# Shaping a minibinder against the ribosomal silencing factor RsfS

How can a small helical protein cover a surface that is both greasy and charged? That is the problem posed by this site on RsfS from a Nitrospinota bacterium, where a tryptophan and a leucine lie on β-strands alongside arginine, glutamate and aspartate. Nonpolar groups tend to favor burial, whereas charged groups pay a price for leaving water unless they find a partner.

The target sequence: MKKDFTPDQKKQIYACYHALMDKKAEEVLVLDLRGISSVADFFVICHGGSQRQVQAISDNVEQAFRSGGVKDYRVEGRETGTWVLMDFHDIVVHVFYHTARAFYALENLWSDARTLEGREIQAWG

The starting binder, 66 residues long, meets the site with two helices: MSKKEKKKKRLKDFIDILAFIVEILESLEENAKKNGADPEIVEMFGDARESFADAKDRNLKEYLAL

Modelled complex:
């Protein structure tokens, strides 16, 4: 196993994942970028079936990170609901409307990154 | 690295992500136009592109002020 997760990482990733599933986000992908990119430790990528759902997912994720004590984060794209970018420093979250094909292009940029399984993340809860 | 330098780096990284998103949305918008997609789809990508371009400009102004 190349990399273990710290308790803080498990807590943040679980809280993020739970917030996504609570609002029924689809095609959730968690990429481990440690040692691959300096931009973030993890990318979280998902989509919703409507722009309203994308906004609801994004609001729930933001609340989860705020409740976890994350400060000075940045959120962009919420008002359109086509692509919402949320930069929580160590974790960067991308919530797409399903017709925004960029989801698949973004994923391909880090094809070498390990993906975390939903079952694994759920076990951290 | 000082606190100011760390903040500047994080903001620079965020601006780079925004620039990347603008490029992707521009490409999606142009491809949708070329392929005769519904005007609503073209407008959706264009609105998102403009929103992220504005966000990039706002964050760049903050970066330059640091």

All structures and outcomes here come from computer prediction, and none has been tested experimentally. Each variant adds one mutation to the running best, initially the starting binder, and is compared with it. Mutations are always in the binder.

## Leu25→Tyr

Leu25, in the binder's first helix, rests against the target's Trp83. What happens when tyrosine takes its place?

The variant underperforms in silico. Tyr25 still meets Trp83, but the binder's Ala48 loses touch with the target's Thr82. The larger ring may nudge the second helix away.

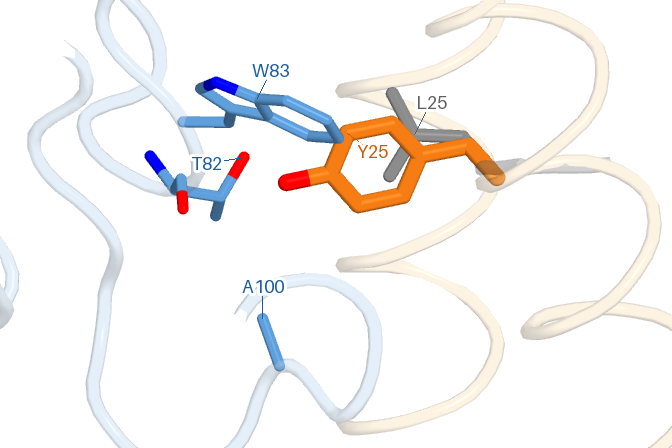
Leu25→Tyr near the target's Thr82, Trp83 and Ala100, with the old side chain gray, the new one orange and target residues blue. Each close-up shows one of several predicted models, with close polar atoms joined by dashes; only those that persist from model to model count as bonds in the text.

## Phe14→Met

Phe14, also in the first helix, lies across the target's Arg74, Glu76, Leu85 and Asp87. How does a flexible methionine compare?

It is predicted to diminish binding. Met14 only grazes the target's Val39, Leu85 and Asp87, and the binder's Ile17, Leu18 and Ile21 each lose a contact. New polar links, from binder Arg10 to target Asp87 and binder Asp13 to target Ser38, apparently cannot make up for the broad, flat ring.

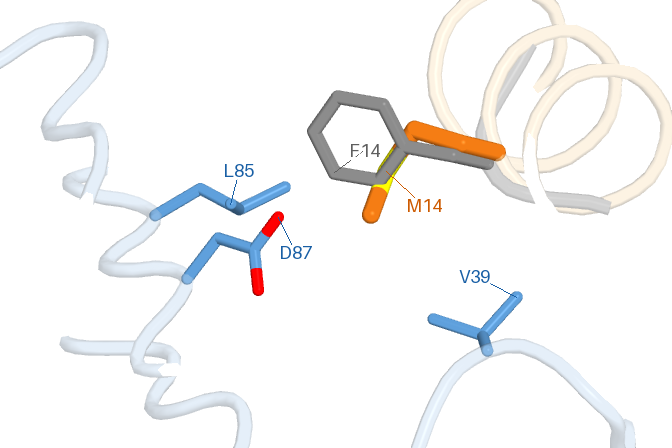
Phe14→Met with the target's Val39, Leu85 and Asp87, the old binder superimposed on the new pose.

## Phe20→Glu

Phe20, in the first helix, leans on the target's Leu106 and Leu109. What follows from putting a charged glutamate here?

This variant outperforms the start in silico and becomes the running best. Glu20 makes no lasting contact with the target, while the binder's Met44 picks up the target's Thr99. The contacts do not clearly explain the gain, though this position may be better left facing water.

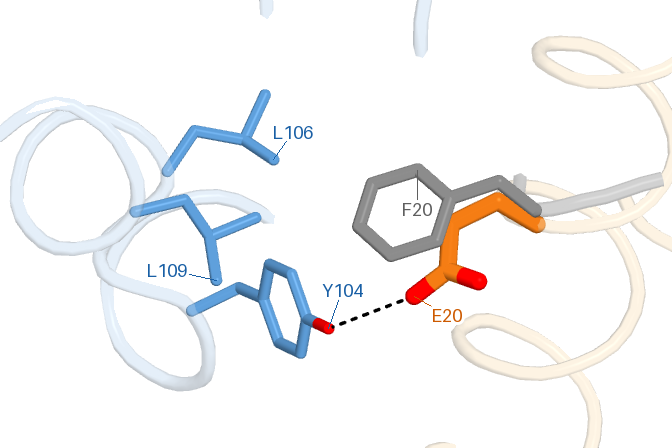
Phe20→Glu beside the target's Tyr104, Leu106 and Leu109.

## Phe14→Asn

Phe14 covers the target's Leu85 and its charged neighbors Arg74, Glu76 and Asp87. How does a small, polar asparagine fare among them?

Predicted binding falls sharply, and the binder can no longer be placed on the target with confidence. That leaves no contacts to interpret, but asparagine plausibly lacks the nonpolar area to cover this patch.

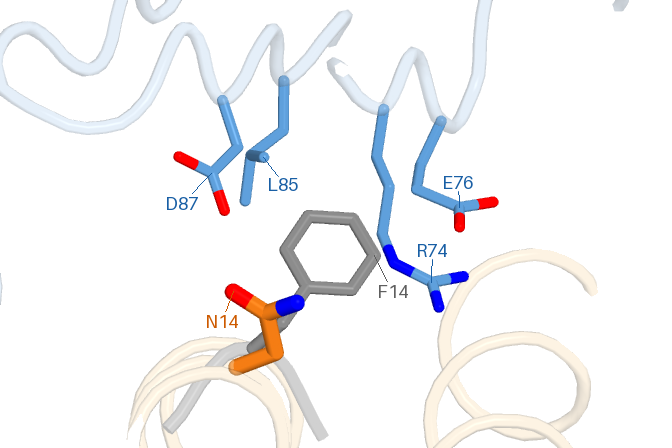
Phe14→Asn with the target's Arg74, Glu76, Leu85 and Asp87.

## Arg10→Leu

In the running best, Arg10 of the first helix lies against His89, in a target loop, and hydrogen-bonds to it. What does leucine do here?

The variant underperforms badly in silico. Leu10 keeps the contact with His89, but its side chain cannot form hydrogen bonds, which suggests that this spot calls for a polar group.

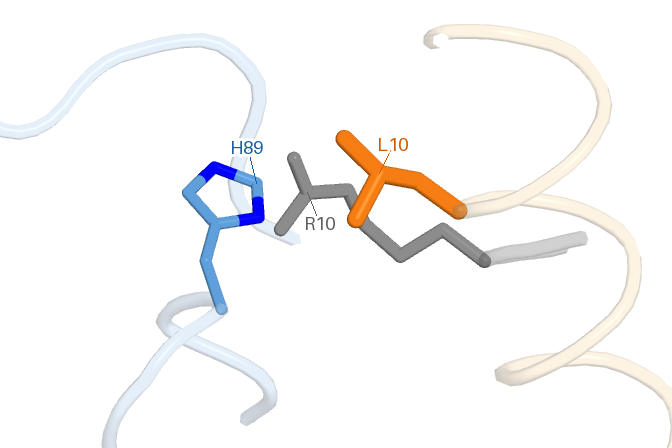
Arg10→Leu next to the target's His89.

## Arg10→Ser

Serine is another replacement for Arg10, the partner of the target's His89. What is the effect of a short polar side chain?

The mutation is predicted to diminish binding, though less severely than leucine. Ser10 leaves His89 and hydrogen-bonds to the target's Arg74. Together the two variants suggest that both polarity and reach matter.

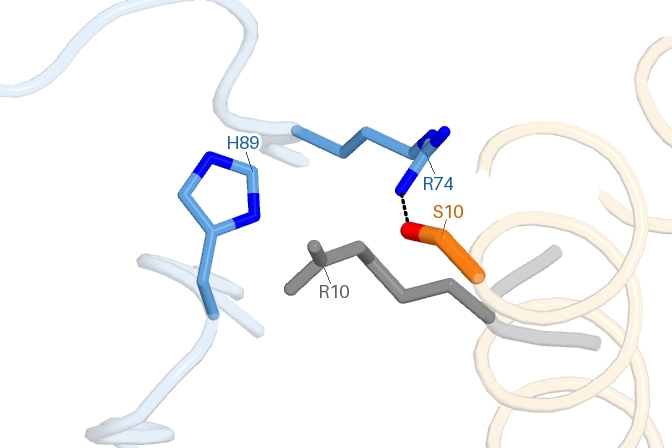
Arg10→Ser with the target's Arg74 and His89.

## Ile24→Leu

Ile24, in the first helix, sits against the target's Trp83. How does its isomer leucine perform?

It underperforms by a wide margin in silico. Leu24 still touches Trp83, so the contacts leave the drop unexplained. Leucine branches one carbon farther from the backbone, and that shape may fit less well.

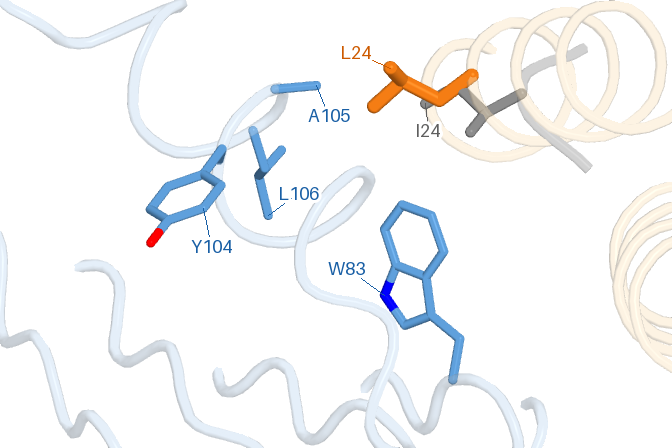
Ile24→Leu among the target's Trp83, Tyr104, Ala105 and Leu106.

## Asn59→His

Asn59, in the second helix, hydrogen-bonds to the target's Arg74. What changes with histidine?

The mutation is predicted to boost binding and joins Glu20 in the running best. His59 retains the hydrogen bond and also rests against the target's Arg74 and Glu76. A flat, polar ring probably suits these charged side chains, enough to outweigh the loss of the binder's Met44 contact with target Thr99.

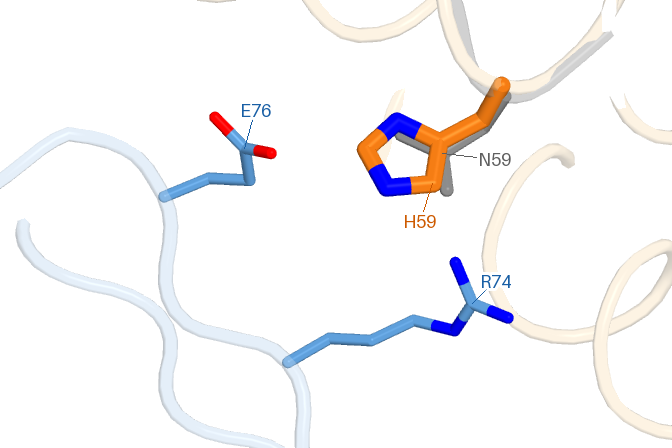
Asn59→His beside the target's Arg74 and Glu76.

## Ile24→Ser

Ile24 presents a branched hydrocarbon to the target's Trp83. What if it shrinks to serine?

The variant underperforms the running best in silico. Ser24 still contacts Trp83, but presumably offers the ring less nonpolar surface. Since leucine also falls short, greasiness alone cannot explain the preference for isoleucine.

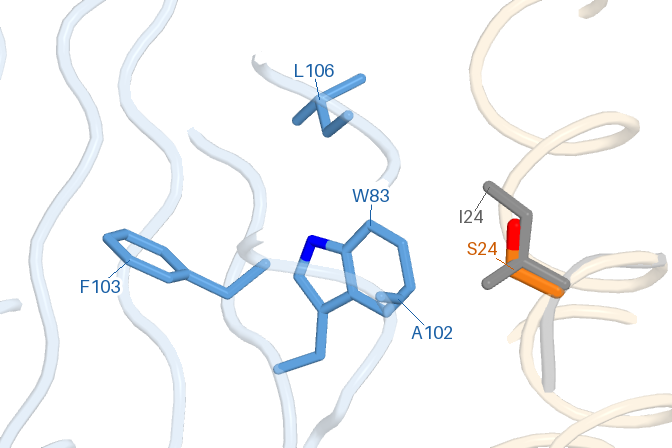
Ile24→Ser with the target's Trp83, Ala102, Phe103 and Leu106.

## Ile24→Phe

Phenylalanine puts an aromatic ring where Ile24 meets the target's Trp83. How does the design respond?

Binding is predicted to diminish, and the binder shifts position. Phe24 trades Trp83 for the target's Tyr104, Leu106 and Leu109, and the binder's Leu25 and Leu28 also reach Tyr104. Binder Leu11 gains target Arg74, but the links from Arg10, Leu18 and Ile21 to the target's His89, Glu76 and Leu85, respectively, are lost. The ring seems to draw the helix off its original seat.

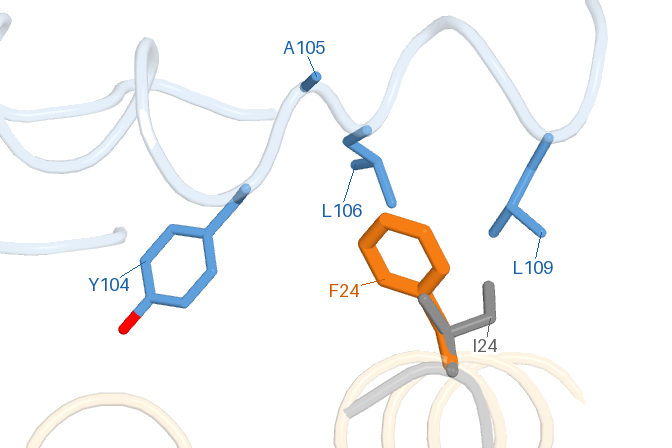
Ile24→Phe with the target's Tyr104, Ala105, Leu106 and Leu109, the old binder superimposed on the new pose.

## Ile17→Gln

Ile17, in the first helix, touches the target's Val39 and Leu85. What comes of a polar glutamine here?

The variant outperforms the running best in silico, so Gln17 is carried forward with Glu20 and His59. It keeps Val39, gives up Leu85 and hydrogen-bonds to the target's Asp87. Elsewhere, binder Met44 regains target Thr99, while binder Phe52 loses Leu85. Glutamine likely suits this boundary because its stem can meet the valine while its amide partners the aspartate.

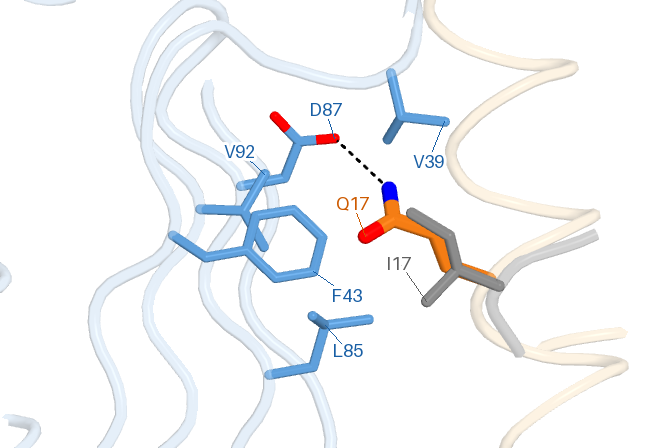
Ile17→Gln among the target's Val39, Phe43, Leu85, Asp87 and Val92.

## Leu11→Ser

Leu11, in the first helix, now lies along the target's Arg74. What does serine do in its place?

It is predicted to diminish binding. Ser11 only brushes Arg74, which loses its hydrogen bond with the binder's His59 and its salt bridge with the binder's Glu62. His59 bonds to target Glu76 instead, and the binder's Arg10 comes close to the like-charged Arg74. Leucine may help hold that arginine where its partners can reach it.

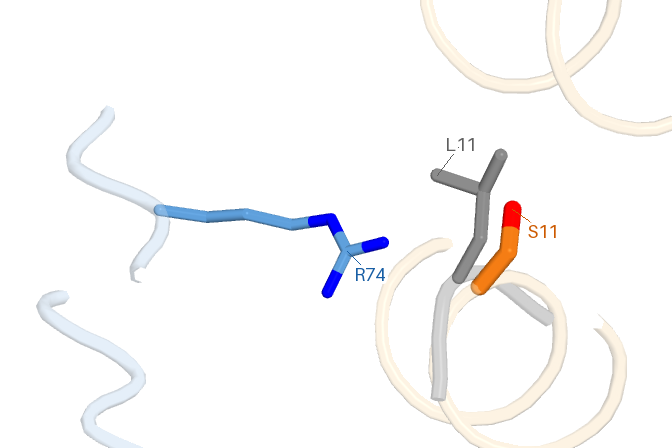
Leu11→Ser next to the target's Arg74.

## Leu25→Pro

Leu25 is one of the binder's contacts with the target's Trp83. How does proline fare at this position?

The variant underperforms heavily in silico. Pro25 meets the target's Tyr104 instead of Trp83, and the binder's His59 swaps packing against target Glu76 for a hydrogen bond to it. Proline lacks the backbone NH that a helix uses for hydrogen bonding, so it probably distorts the first helix.

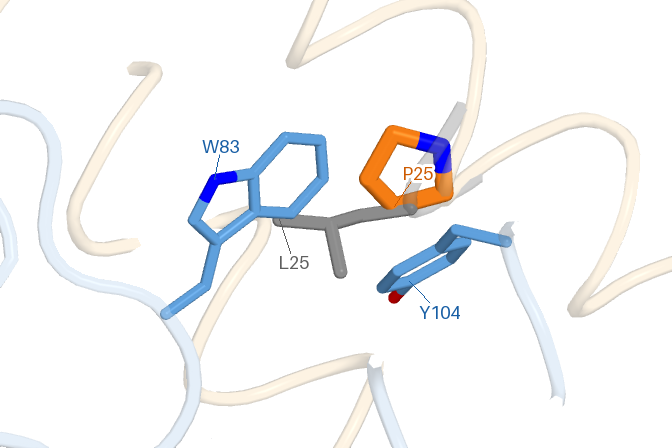
Leu25→Pro with the target's Trp83 and Tyr104.

## Phe52→Asn

Phe52, in the second helix, spans the target's Glu76, Gly77 and Trp83. What is the effect of asparagine?

A large loss of binding is predicted. Asn52 makes only glancing contact with Gly77 and Trp83. Glycine leaves the target's backbone exposed, and a broad ring likely covers it in a way that a small amide cannot.

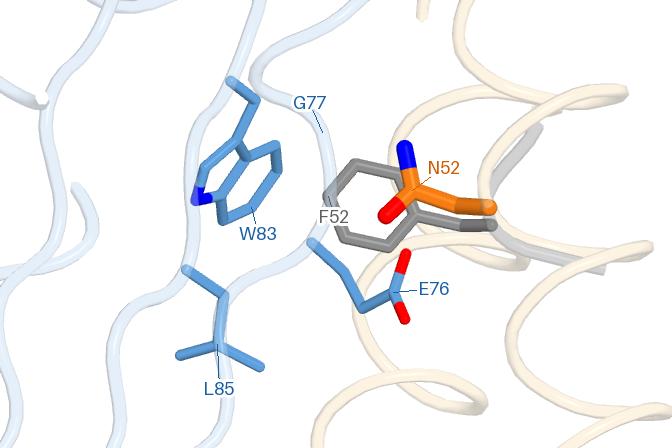
Phe52→Asn with the target's Glu76, Gly77, Trp83 and Leu85.

## Gln17→Asn

Gln17 touches the target's Val39 and hydrogen-bonds to its Asp87. What happens with the same amide on a stem one carbon shorter?

The variant underperforms in silico. Asn17 loses both interactions and merely skims the target's Leu85, so the amide evidently needs glutamine's reach.

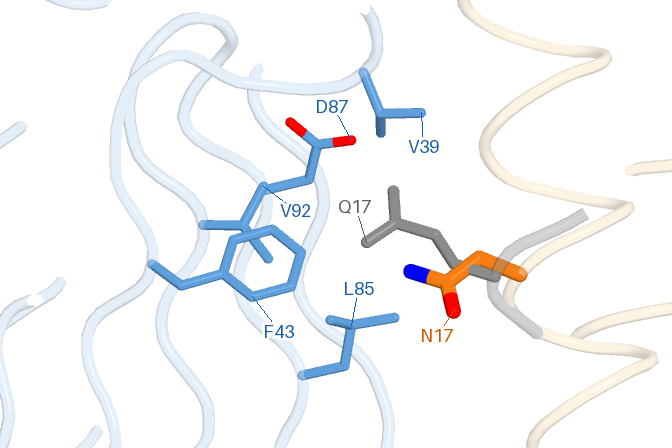
Gln17→Asn among the target's Val39, Phe43, Leu85, Asp87 and Val92.

## Phe14→Thr

Phe14 still bridges the target's Arg74, Glu76, Leu85 and Asp87. How does a compact, branched threonine compare?

It is predicted to diminish binding greatly. Thr14 scarcely reaches Arg74 and Asp87, and the binder's Ile21 loses Leu85. With methionine costing less than either asparagine or threonine, this position appears to need nonpolar bulk.

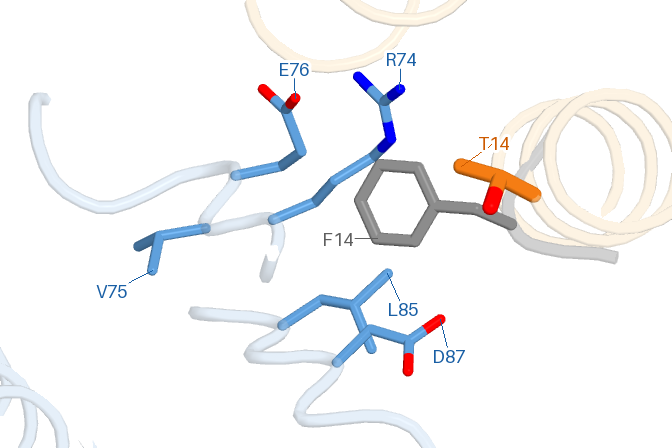
Phe14→Thr with the target's Arg74, Val75, Glu76, Leu85 and Asp87.

## Ala48→Lys

Ala48, in the second helix, sits against Thr82 in a target loop. What follows when a long, charged lysine replaces it?

The variant falls far short of the running best in silico. Lys48 hydrogen-bonds to Thr82 and touches the target's Trp83 and Tyr104, but the binder moves. Its Ile24, Leu25 and Met44 gain the target's Leu109, Tyr104 and Phe103, respectively, while its Leu18, Ile24 and Met44 lose Glu76, Trp83 and Thr82. There seems to be too little room for lysine in the original arrangement.

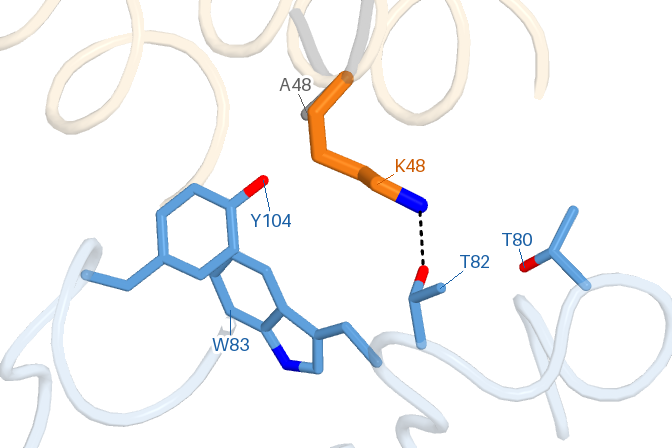
Ala48→Lys with the target's Thr80, Thr82, Trp83 and Tyr104, the old binder superimposed on the new pose.

## The overall best

The best design combines Phe20→Glu, Asn59→His and Ile17→Gln. It far outperforms the start in silico, and its interface is predicted with confidence.

Its sequence: MSKKEKKKKRLKDFIDQLAEIVEILESLEENAKKNGADPEIVEMFGDARESFADAKDRHLKEYLAL

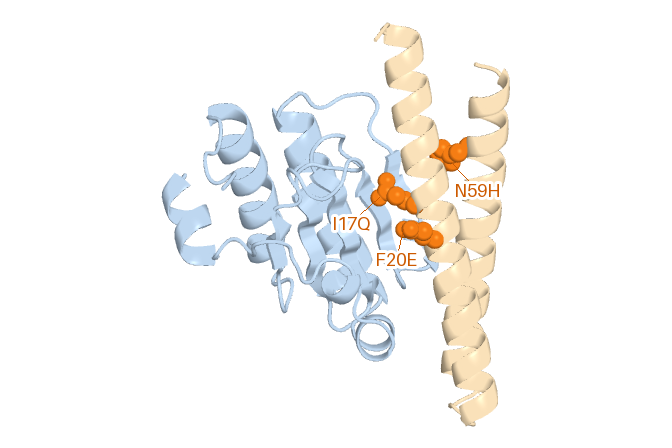
The whole final complex, with the target pale blue, the binder pale orange and side chains that differ from the start as orange spheres.

## What RsfS wants from a binder

The predictions favor a closely fitted nonpolar core. The binder's Phe14 covers the target's Leu85 and its charged neighbors, and Phe52 covers Gly77 and Trp83, so both positions call for a broad ring. Against Trp83, isoleucine is preferred at binder position 24 and leucine at 25, while a small alanine suits position 48 beside the target's Thr82. The binder's Leu18, Ile21, Met44 and Phe45 add contacts, but alternatives there are untested.

Around that core, the predictions favor polar side chains with enough reach: Gln17 for the target's Asp87, Arg10 beside its His89, and His59 for its Arg74, with Leu11 lying alongside that arginine. Salt bridges from binder Arg58 to target Glu76 and from binder Glu62 to target Arg74, and a hydrogen bond from binder Ser51 to target Glu79, are also modelled, though none of these binder residues is varied. Position 20 does better as a glutamate with no steady contact than as a phenylalanine touching the target.

The changes to avoid, by these predictions, are shrinking the two core rings, shortening the side chains at 10, 11 and 17, placing proline within the first helix, and adding bulk at 24, 25 or 48. New contacts toward the target's Tyr104 are no sign of progress, since every variant that gains them gives up others and underperforms in silico.